# Mutating a minibinder against Candida eL14

The target is the large ribosomal subunit protein eL14 domain-containing protein from Candida.

Target sequence: MSSTVKAANWRFVEVGRIVLVENKDLATIVEIIDQKRALIDGPKVPRQAISLAKVTLTPIVLPNLPRGARSATVQKKWAASEVDNKWSSSAWAKKLATKERRSQLSDFERFQVMVLKKQRRYATKKALAKA

Starting binder: PSLEEMLEEFAEALEGVPLGEDYQGFIMRNARINLIGELYEVLDSDLSDAEKKANFKELLASFRQYLKDQGITGEAYDQYMMYVDAFEERLDQY

The predicted pose of the binder on its target:
């Protein structure tokens, strides 16, 4: 019944997939243009073609979004799926926020570690010289 | 080293692999992000270290299979698999 080992749920490029545009705002894929580009549209992202290299896939998918859906349809489906609520409460959004905080602290912590390593190396060098 | 330190080194290694701006590079970047997120979820869970280790290995196996299913090949793929192999080896010794 229950799994003892977690299995990954891999995300695909598909109409209705919610994506994070340049690590800032959410949009949905309205149409796949080719292997490099998709048409996206969202509340804070004007309808536009964008390079897939600039988006990150999220686990959220709008169900039954028509291919080439107009912005009004996107807004309706977006609200019905409660995308903003799902995003804000998702473990992935929490992990991104934690990773960003770690990155900022990491610069300070890297400096602190460097100072401690120099102090430790100096102490070790003195100990070896006495032997 | 700790499971956390091994995971951080693995994540940093994958982030350092150059990826193209083509579809293969997009797939690999997104698969990397998904994998690392899942690994951190396991790390932060209440599971025992033995259970975390087993879940890490299952996630890594799933990652290999996913990239194969997407038809991913080439130099960047080989580098990803090199780091996956190294991480699996370290987990076996943990």
């Amino acid at each position: 019944m229950s799994s003892t080992v977690k299995a990954a749920n891999w995300r695909f490029v598909e109409v209705g997939r919610i994506v994070l545009v340049e690590n800032k705002d959410l949009a949905t894929i309205v149409e796949i243009i080719d292997q490099k580009r998709a048409l996206i549209d969202g509340p804070k992202v004007p309808r536009q073609a964008i390079s897939l290299a600039k988006v990150t896939l999220t686990p959220i998918v709008l169900p039954n979004l028509p291919r080439g859906a107009r912005s009004a349809t996107v807004q309706k489906k977006w609200a019905a799926s409660e995308v903003d609520n799902k995003w804000s409460s998702s473990a992935w959004a929490k992990k991104l926020a934690t990773k960003e905080r770690r990155s900022q602290l990491s610069d300070f912590e890297r400096f602190q570690v460097m100072v401690l390593k120099k102090q430790r190396r100096y102490a070790t060098k003195k100990a070896l010289a006495k032997a | 080293p700790s499971l956390e330190e091994m995971l951080e080194e693995f994540a940093e290694a994958l982030e350092g692999v150059p990826l193209g701006e083509d579809y293969q590079g997009f797939i690999m970047r997104n698969a990397r992000i998904n994998l690392i997120g899942e690994l951190y979820e396991v790390l932060d869970s209440d599971l025992s270290d033995a259970e975390k280790k087993a879940n890490f290995k299952e996630l890594l196996a799933s990652f290999r299979q996913y990239l194969k299913d997407q038809g991913i090949t080439g130099e960047a793929y080989d580098q990803y698999m090199m780091y996956v192999d190294a991480f699996e080896e370290r987990l076996d010794q943990y």

All structures and outcomes here come from computational prediction, and none is measured in an experiment.

## Mutant 1: N55->L

N55->L leaves the modelled interface about as good as that of the template, the best design so far and here the starting binder. In binder helix 3, N55 rests against target V5 and hydrogen-bonds to the backbone of target K6. Leucine trades both contacts for packing against K6, apparently an even exchange. The template keeps N55.

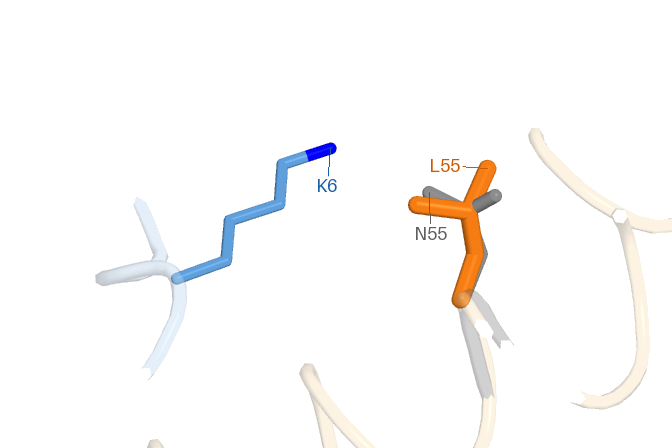
N55->L near target K6, with the old binder overlaid on the new pose, the old side chain gray, the new one orange and target residues blue. Dashes in these pictures mark polar contacts in a single prediction; only those that persist from model to model count as bonds in the text.

## Mutant 2: E21->F/F63->Y

E21->F/F63->Y is expected to hurt. The binder's loop residue E21 only grazes target A53, while F63 in helix 3 lies against target W10. The mutant cannot be placed reliably, so its contacts are unknown. An added hydroxyl may suit the packing around W10 poorly, but either mutation could be responsible, and both are dropped.

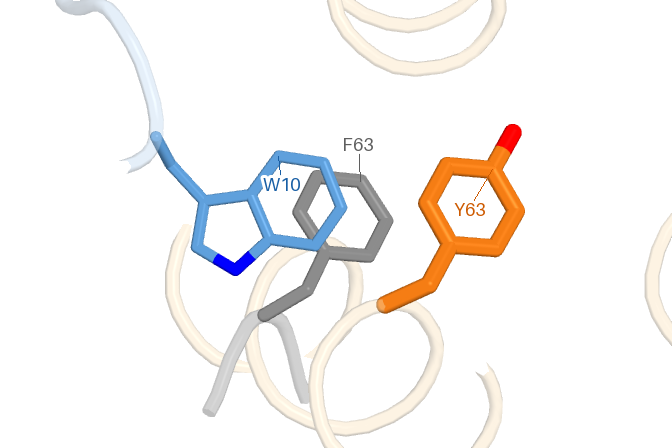
F63->Y beside target W10.

## Mutant 3: E4->D

With E4->D, the prediction is essentially unchanged. The mutation shortens an acidic side chain in binder helix 1, and neither version makes lasting contact with the target, which fits the neutral result even though the pose shifts. E4 stays.

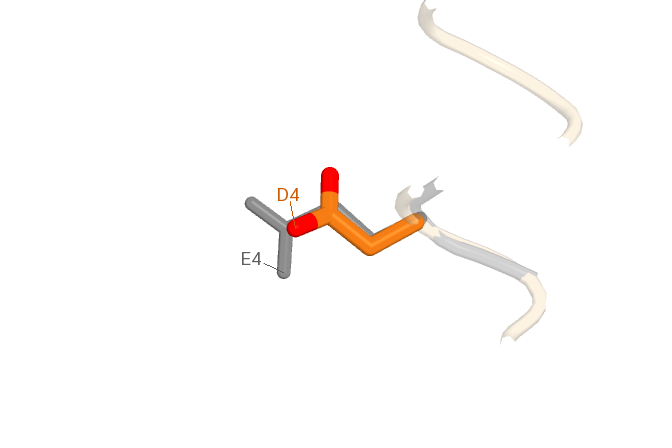
E4->D, with the old binder overlaid on the new pose and no target residue near enough to draw.

## Mutant 4: S62->M

The modelled interface deteriorates sharply with S62->M. In binder helix 3, S62 hydrogen-bonds to target W10. Methionine removes the hydroxyl and needs much more room, so a lost bond, crowding or both may explain why no dependable pose emerges. The template retains serine.

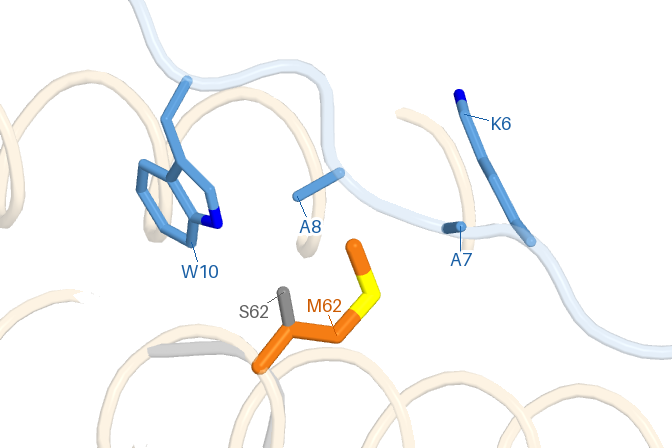
S62->M overlaid on the template's pose, among target K6, A7, A8 and W10.

## Mutant 5: N30->T

N30->T is expected to hurt badly. From binder helix 2, N30 lies against target L57 and hydrogen-bonds to its backbone. Threonine is also polar, but it is shorter and branches close to the main chain, so it probably cannot reproduce that geometry. The mutant's placement is uncertain, and N30 remains.

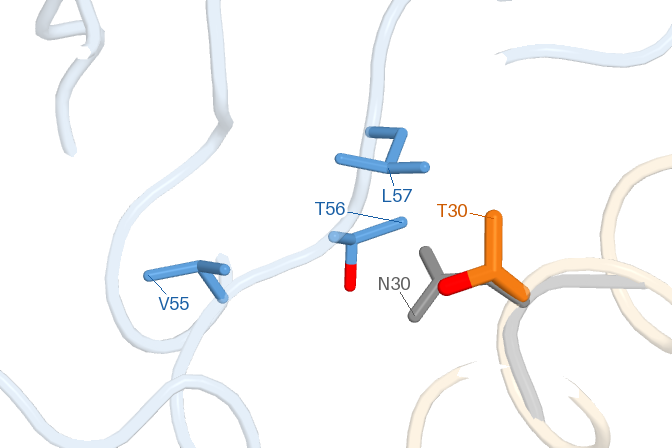
N30->T overlaid on the template's pose, beside target V55, T56 and L57.

## Mutant 6: Y66->F/L91->I

With Y66->F/L91->I, the modelled interface improves. Binder position 66, in helix 3, packs against target W10 and F12 with either ring, while position 91, in helix 4, has no persistent target contact before or after. The pose shifts. Removing the hydroxyl may suit those aromatic neighbours, although this pair alone cannot separate the two effects. Both mutations enter the template.

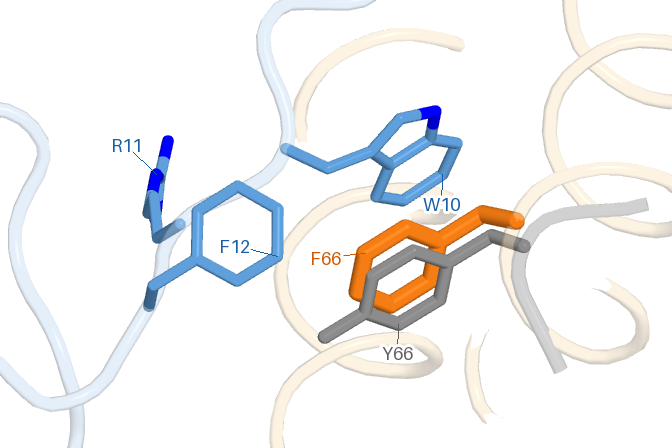
Y66->F with target W10, R11 and F12.

## Mutant 7: I33->M/F66->L

Combining I33->M/F66->L makes the modelled interface deteriorate severely. In the template, I33 of helix 2 sits against target T56, and F66 meets target W10 and F12. The mutant has no trustworthy pose. Both replacements are still hydrophobic, which suggests that shape matters, whether isoleucine's branch, phenylalanine's flat ring or both. Neither is kept.

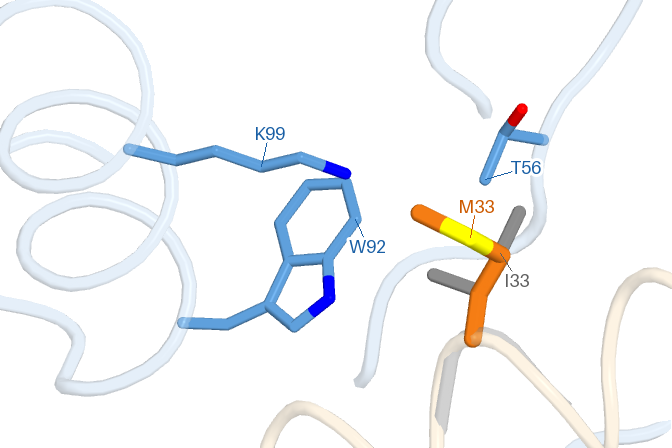
I33->M overlaid on the template's pose, near target T56, W92 and K99.

## Mutant 8: Y40->E

Y40->E is expected to help. Y40, in binder helix 2, touches target K95 in the starting design but has no stable contact in the current template. Glutamate forms a salt bridge with that lysine, and as the pose shifts, binder N30 gains packing against target T56. Pairing opposite charges is the likely benefit. E40 joins the template.

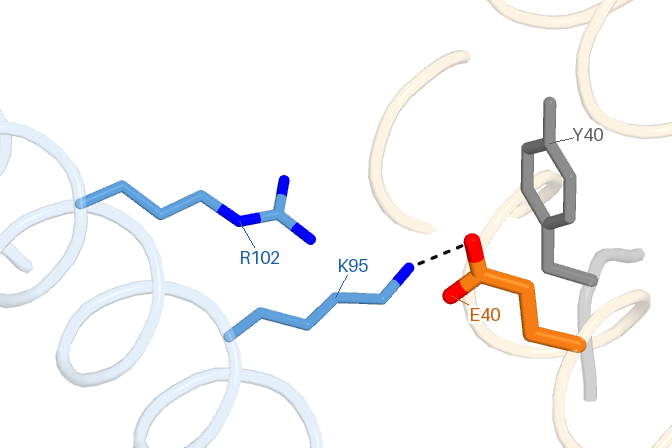
Y40->E with target K95 and R102.

## Mutant 9: F66->Y

The modelled interface deteriorates with F66->Y. Both rings pack against target W10 and F12, so the contacts alone do not explain the difference; the hydroxyl may be costly to shield from water there. This reversal isolates binder position 66 and suggests that phenylalanine contributes to the gain in mutant 6. F66 stays.

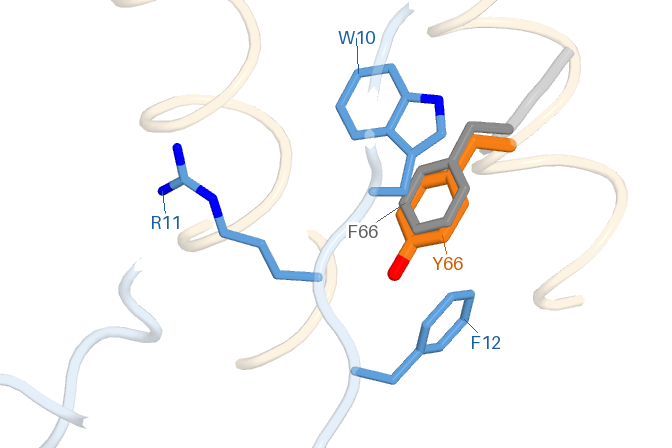
F66->Y beside target W10, R11 and F12.

## Mutant 10: L35->F

L35->F is expected to hurt a great deal. L35, in binder helix 2, only brushes target W10, whereas phenylalanine packs against it. The pose shifts, with binder E38 gaining contact with target A8 and binder N55 losing its packing on target V5. The larger ring may push the helices out of a better arrangement, so more local contact need not mean a better interface. L35 is retained.

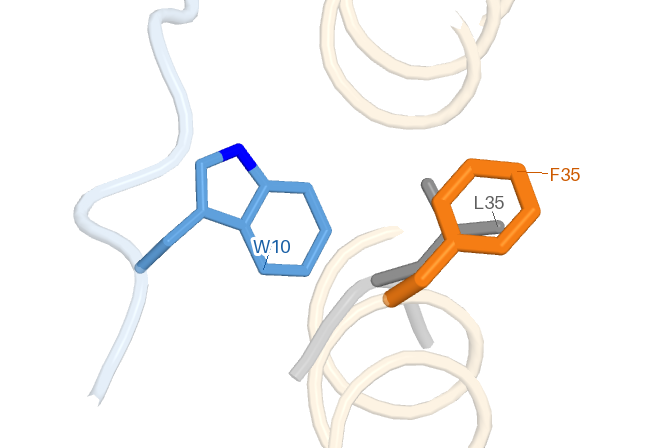
L35->F next to target W10.

## Mutant 11: E40->Y/L67->M

Under E40->Y/L67->M, the modelled interface deteriorates. The salt bridge to target K95 disappears, tyrosine finds no lasting partner, and the pose moves. Binder position 67, in helix 3, has no consistent target contact in either form. Losing the charge pair is a plausible cause given mutant 8, though L67->M may contribute. The template is unchanged.

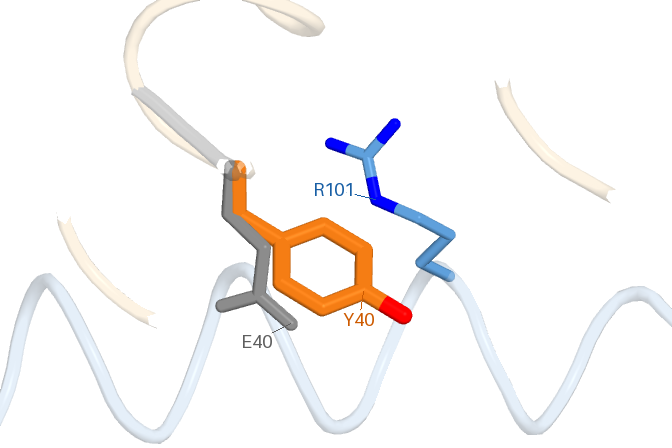
E40->Y near target R101, with the old binder overlaid on the new pose.

## Mutant 12: I33->L/N55->Y

The pair I33->L/N55->Y is expected to hurt severely. Binder I33 packs against target T56 and W92, which leucine, its differently branched isomer, hardly reaches. Binder N55 touches target V5, while tyrosine holds no contact. New packing between binder E40 and target K95 evidently does not compensate. The two losses cannot be weighed separately, and both mutations are discarded.

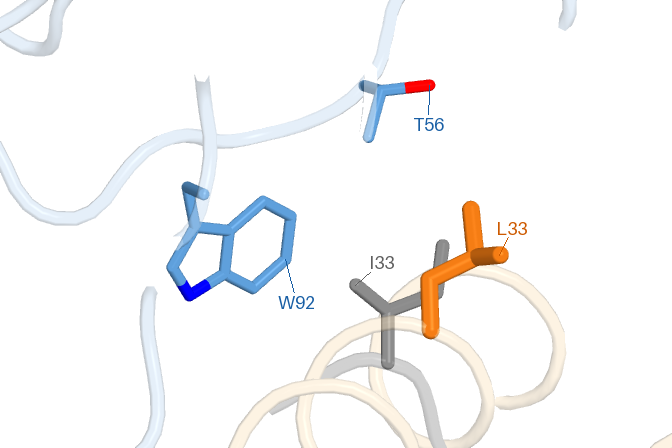
I33->L with target T56 and W92.

## Mutant 13: E9->D

E9->D is expected to make little difference. In binder helix 1, E9 touches and hydrogen-bonds to target T124. The shorter aspartate loses these contacts, while binder E8 gains a salt bridge with target R121, perhaps offsetting the loss. The template keeps E9.

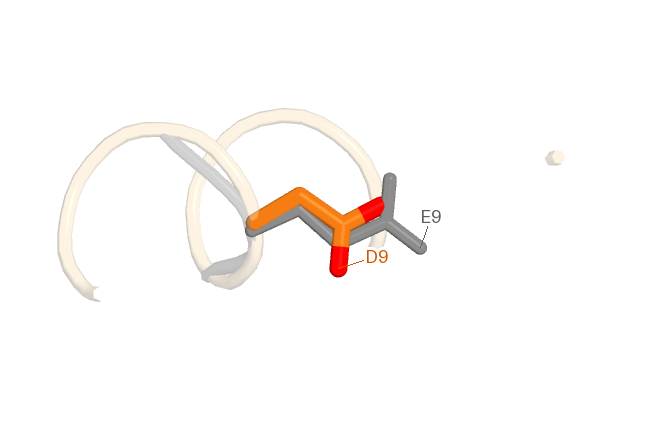
E9->D, with the old binder overlaid on the new pose and no target residue within drawing range.

## Mutant 14: G37->Q

The modelled interface improves greatly with G37->Q. Glycine, in binder helix 2, has no side chain and no sustained target contact. Glutamine hydrogen-bonds to target R11 and packs against target W92, apparently filling unused space with a chain long enough to deliver a polar tip. Replacing glycine may also stabilize the helix. Q37 is carried forward.

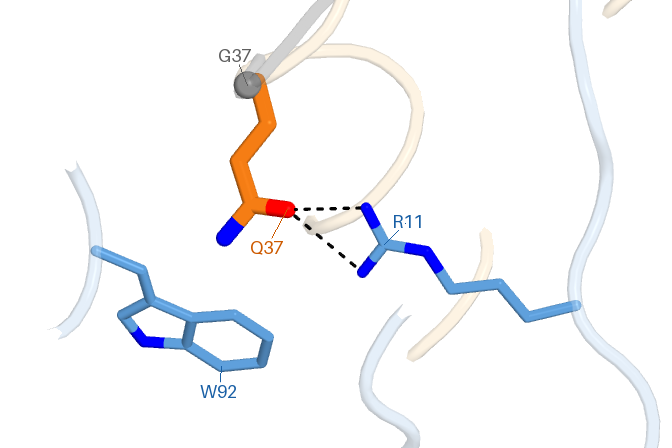
G37->Q with target R11 and W92.

## Mutant 15: A31->Y/N55->I

A31->Y/N55->I is expected to hurt heavily. A31, in binder helix 2, lightly touches target W10, while tyrosine lies against target A8. Binder N55 hydrogen-bonds to the backbone of target K6 in this template, and isoleucine merely grazes that residue.

In the shifted pose, binder I27 meets target W10 and binder E38 hydrogen-bonds to target N9. However, binder N34 and L35 lose their packing against W10, and S62 loses its hydrogen bond to it. Tyrosine's bulk plausibly disrupts this site, though its effect is not isolated. Neither mutation is adopted.

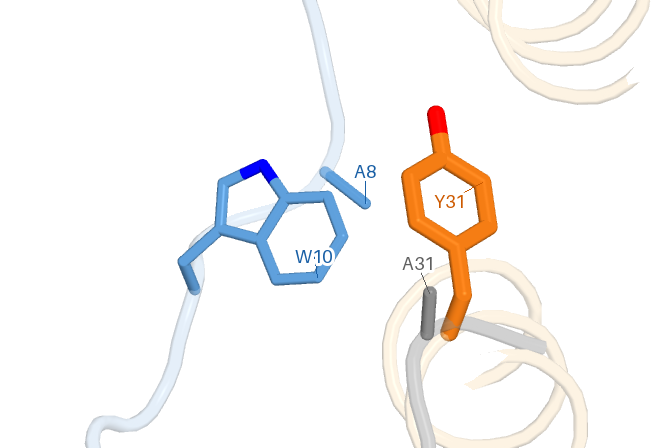
A31->Y near target A8 and W10.

## Mutant 16: R29->M/L59->G

With R29->M/L59->G, the modelled interface deteriorates drastically. R29, in binder helix 2, hydrogen-bonds to target T56 and to the backbone of target L52, A53 and V55. Methionine's side chain cannot donate such bonds, and in a different pose it lies against target V13, I32 and Q35. In binder helix 3, glycine removes the packing of L59 against target A8. Either loss could unseat the binder, and the template keeps both residues.

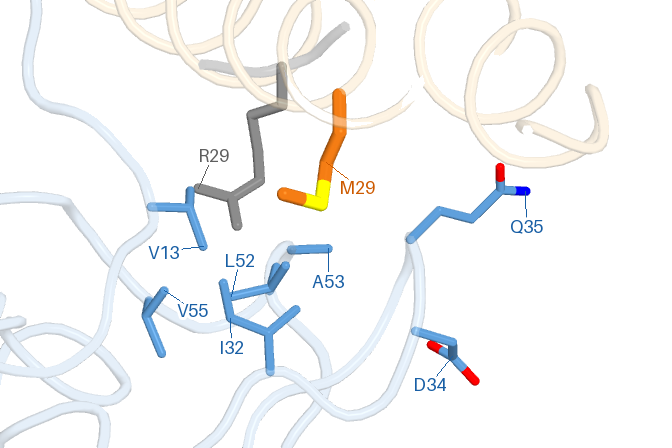
R29->M with target V13, I32, D34, Q35, L52, A53 and V55.

## The design with G37->Q/Y40->E/Y66->F/L91->I

Mutant 14 is the best design overall. Its interface is modelled with confidence and improves greatly on the start.

Final binder: PSLEEMLEEFAEALEGVPLGEDYQGFIMRNARINLIQELEEVLDSDLSDAEKKANFKELLASFRQFLKDQGITGEAYDQYMMYVDAFEERIDQY

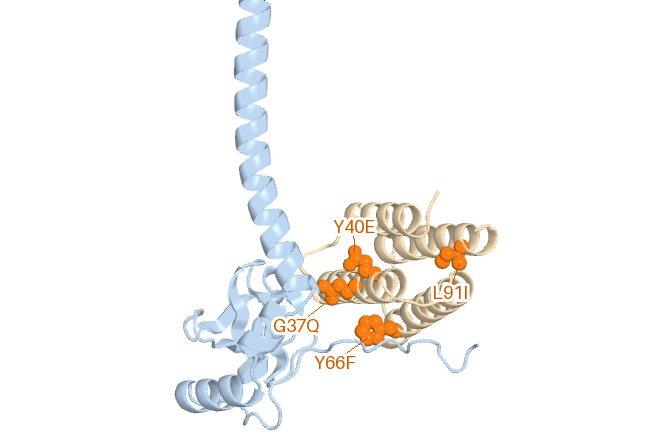
The final complex, with the target pale blue, the binder pale orange and the side chains that differ from the start as orange spheres.

## What this target wants from a binder

The predictions favor a close fit of binder helices 2 and 3 around target W10. Binder N34, L35, F63 and F66 supply packing, and the small S62 supplies a hydrogen bond. Position 66, which also meets target F12, does better with phenylalanine than tyrosine. Nearby, binder L59 rests on target A8.

Along target residues 52 to 57, the favored binder offers an aromatic F26 for packing, with R29 and N30 hydrogen-bonding to the backbone. Its branched I33 fits against target T56 and W92, and its long, polar Q37 reaches target R11 and W92. Acidic side chains meet the lysines: binder E38 and E41 pair with target K6, and E40 with target K95.

The predictions tolerate the single mutations tried at binder positions 4, 9 and 55. They disfavor the bulkier residues tried at 35 and 62, and threonine at 30. Paired mutations also caution, less conclusively, against enlarging binder A31, reshaping I33, or giving up R29, L59 or the ring at 66.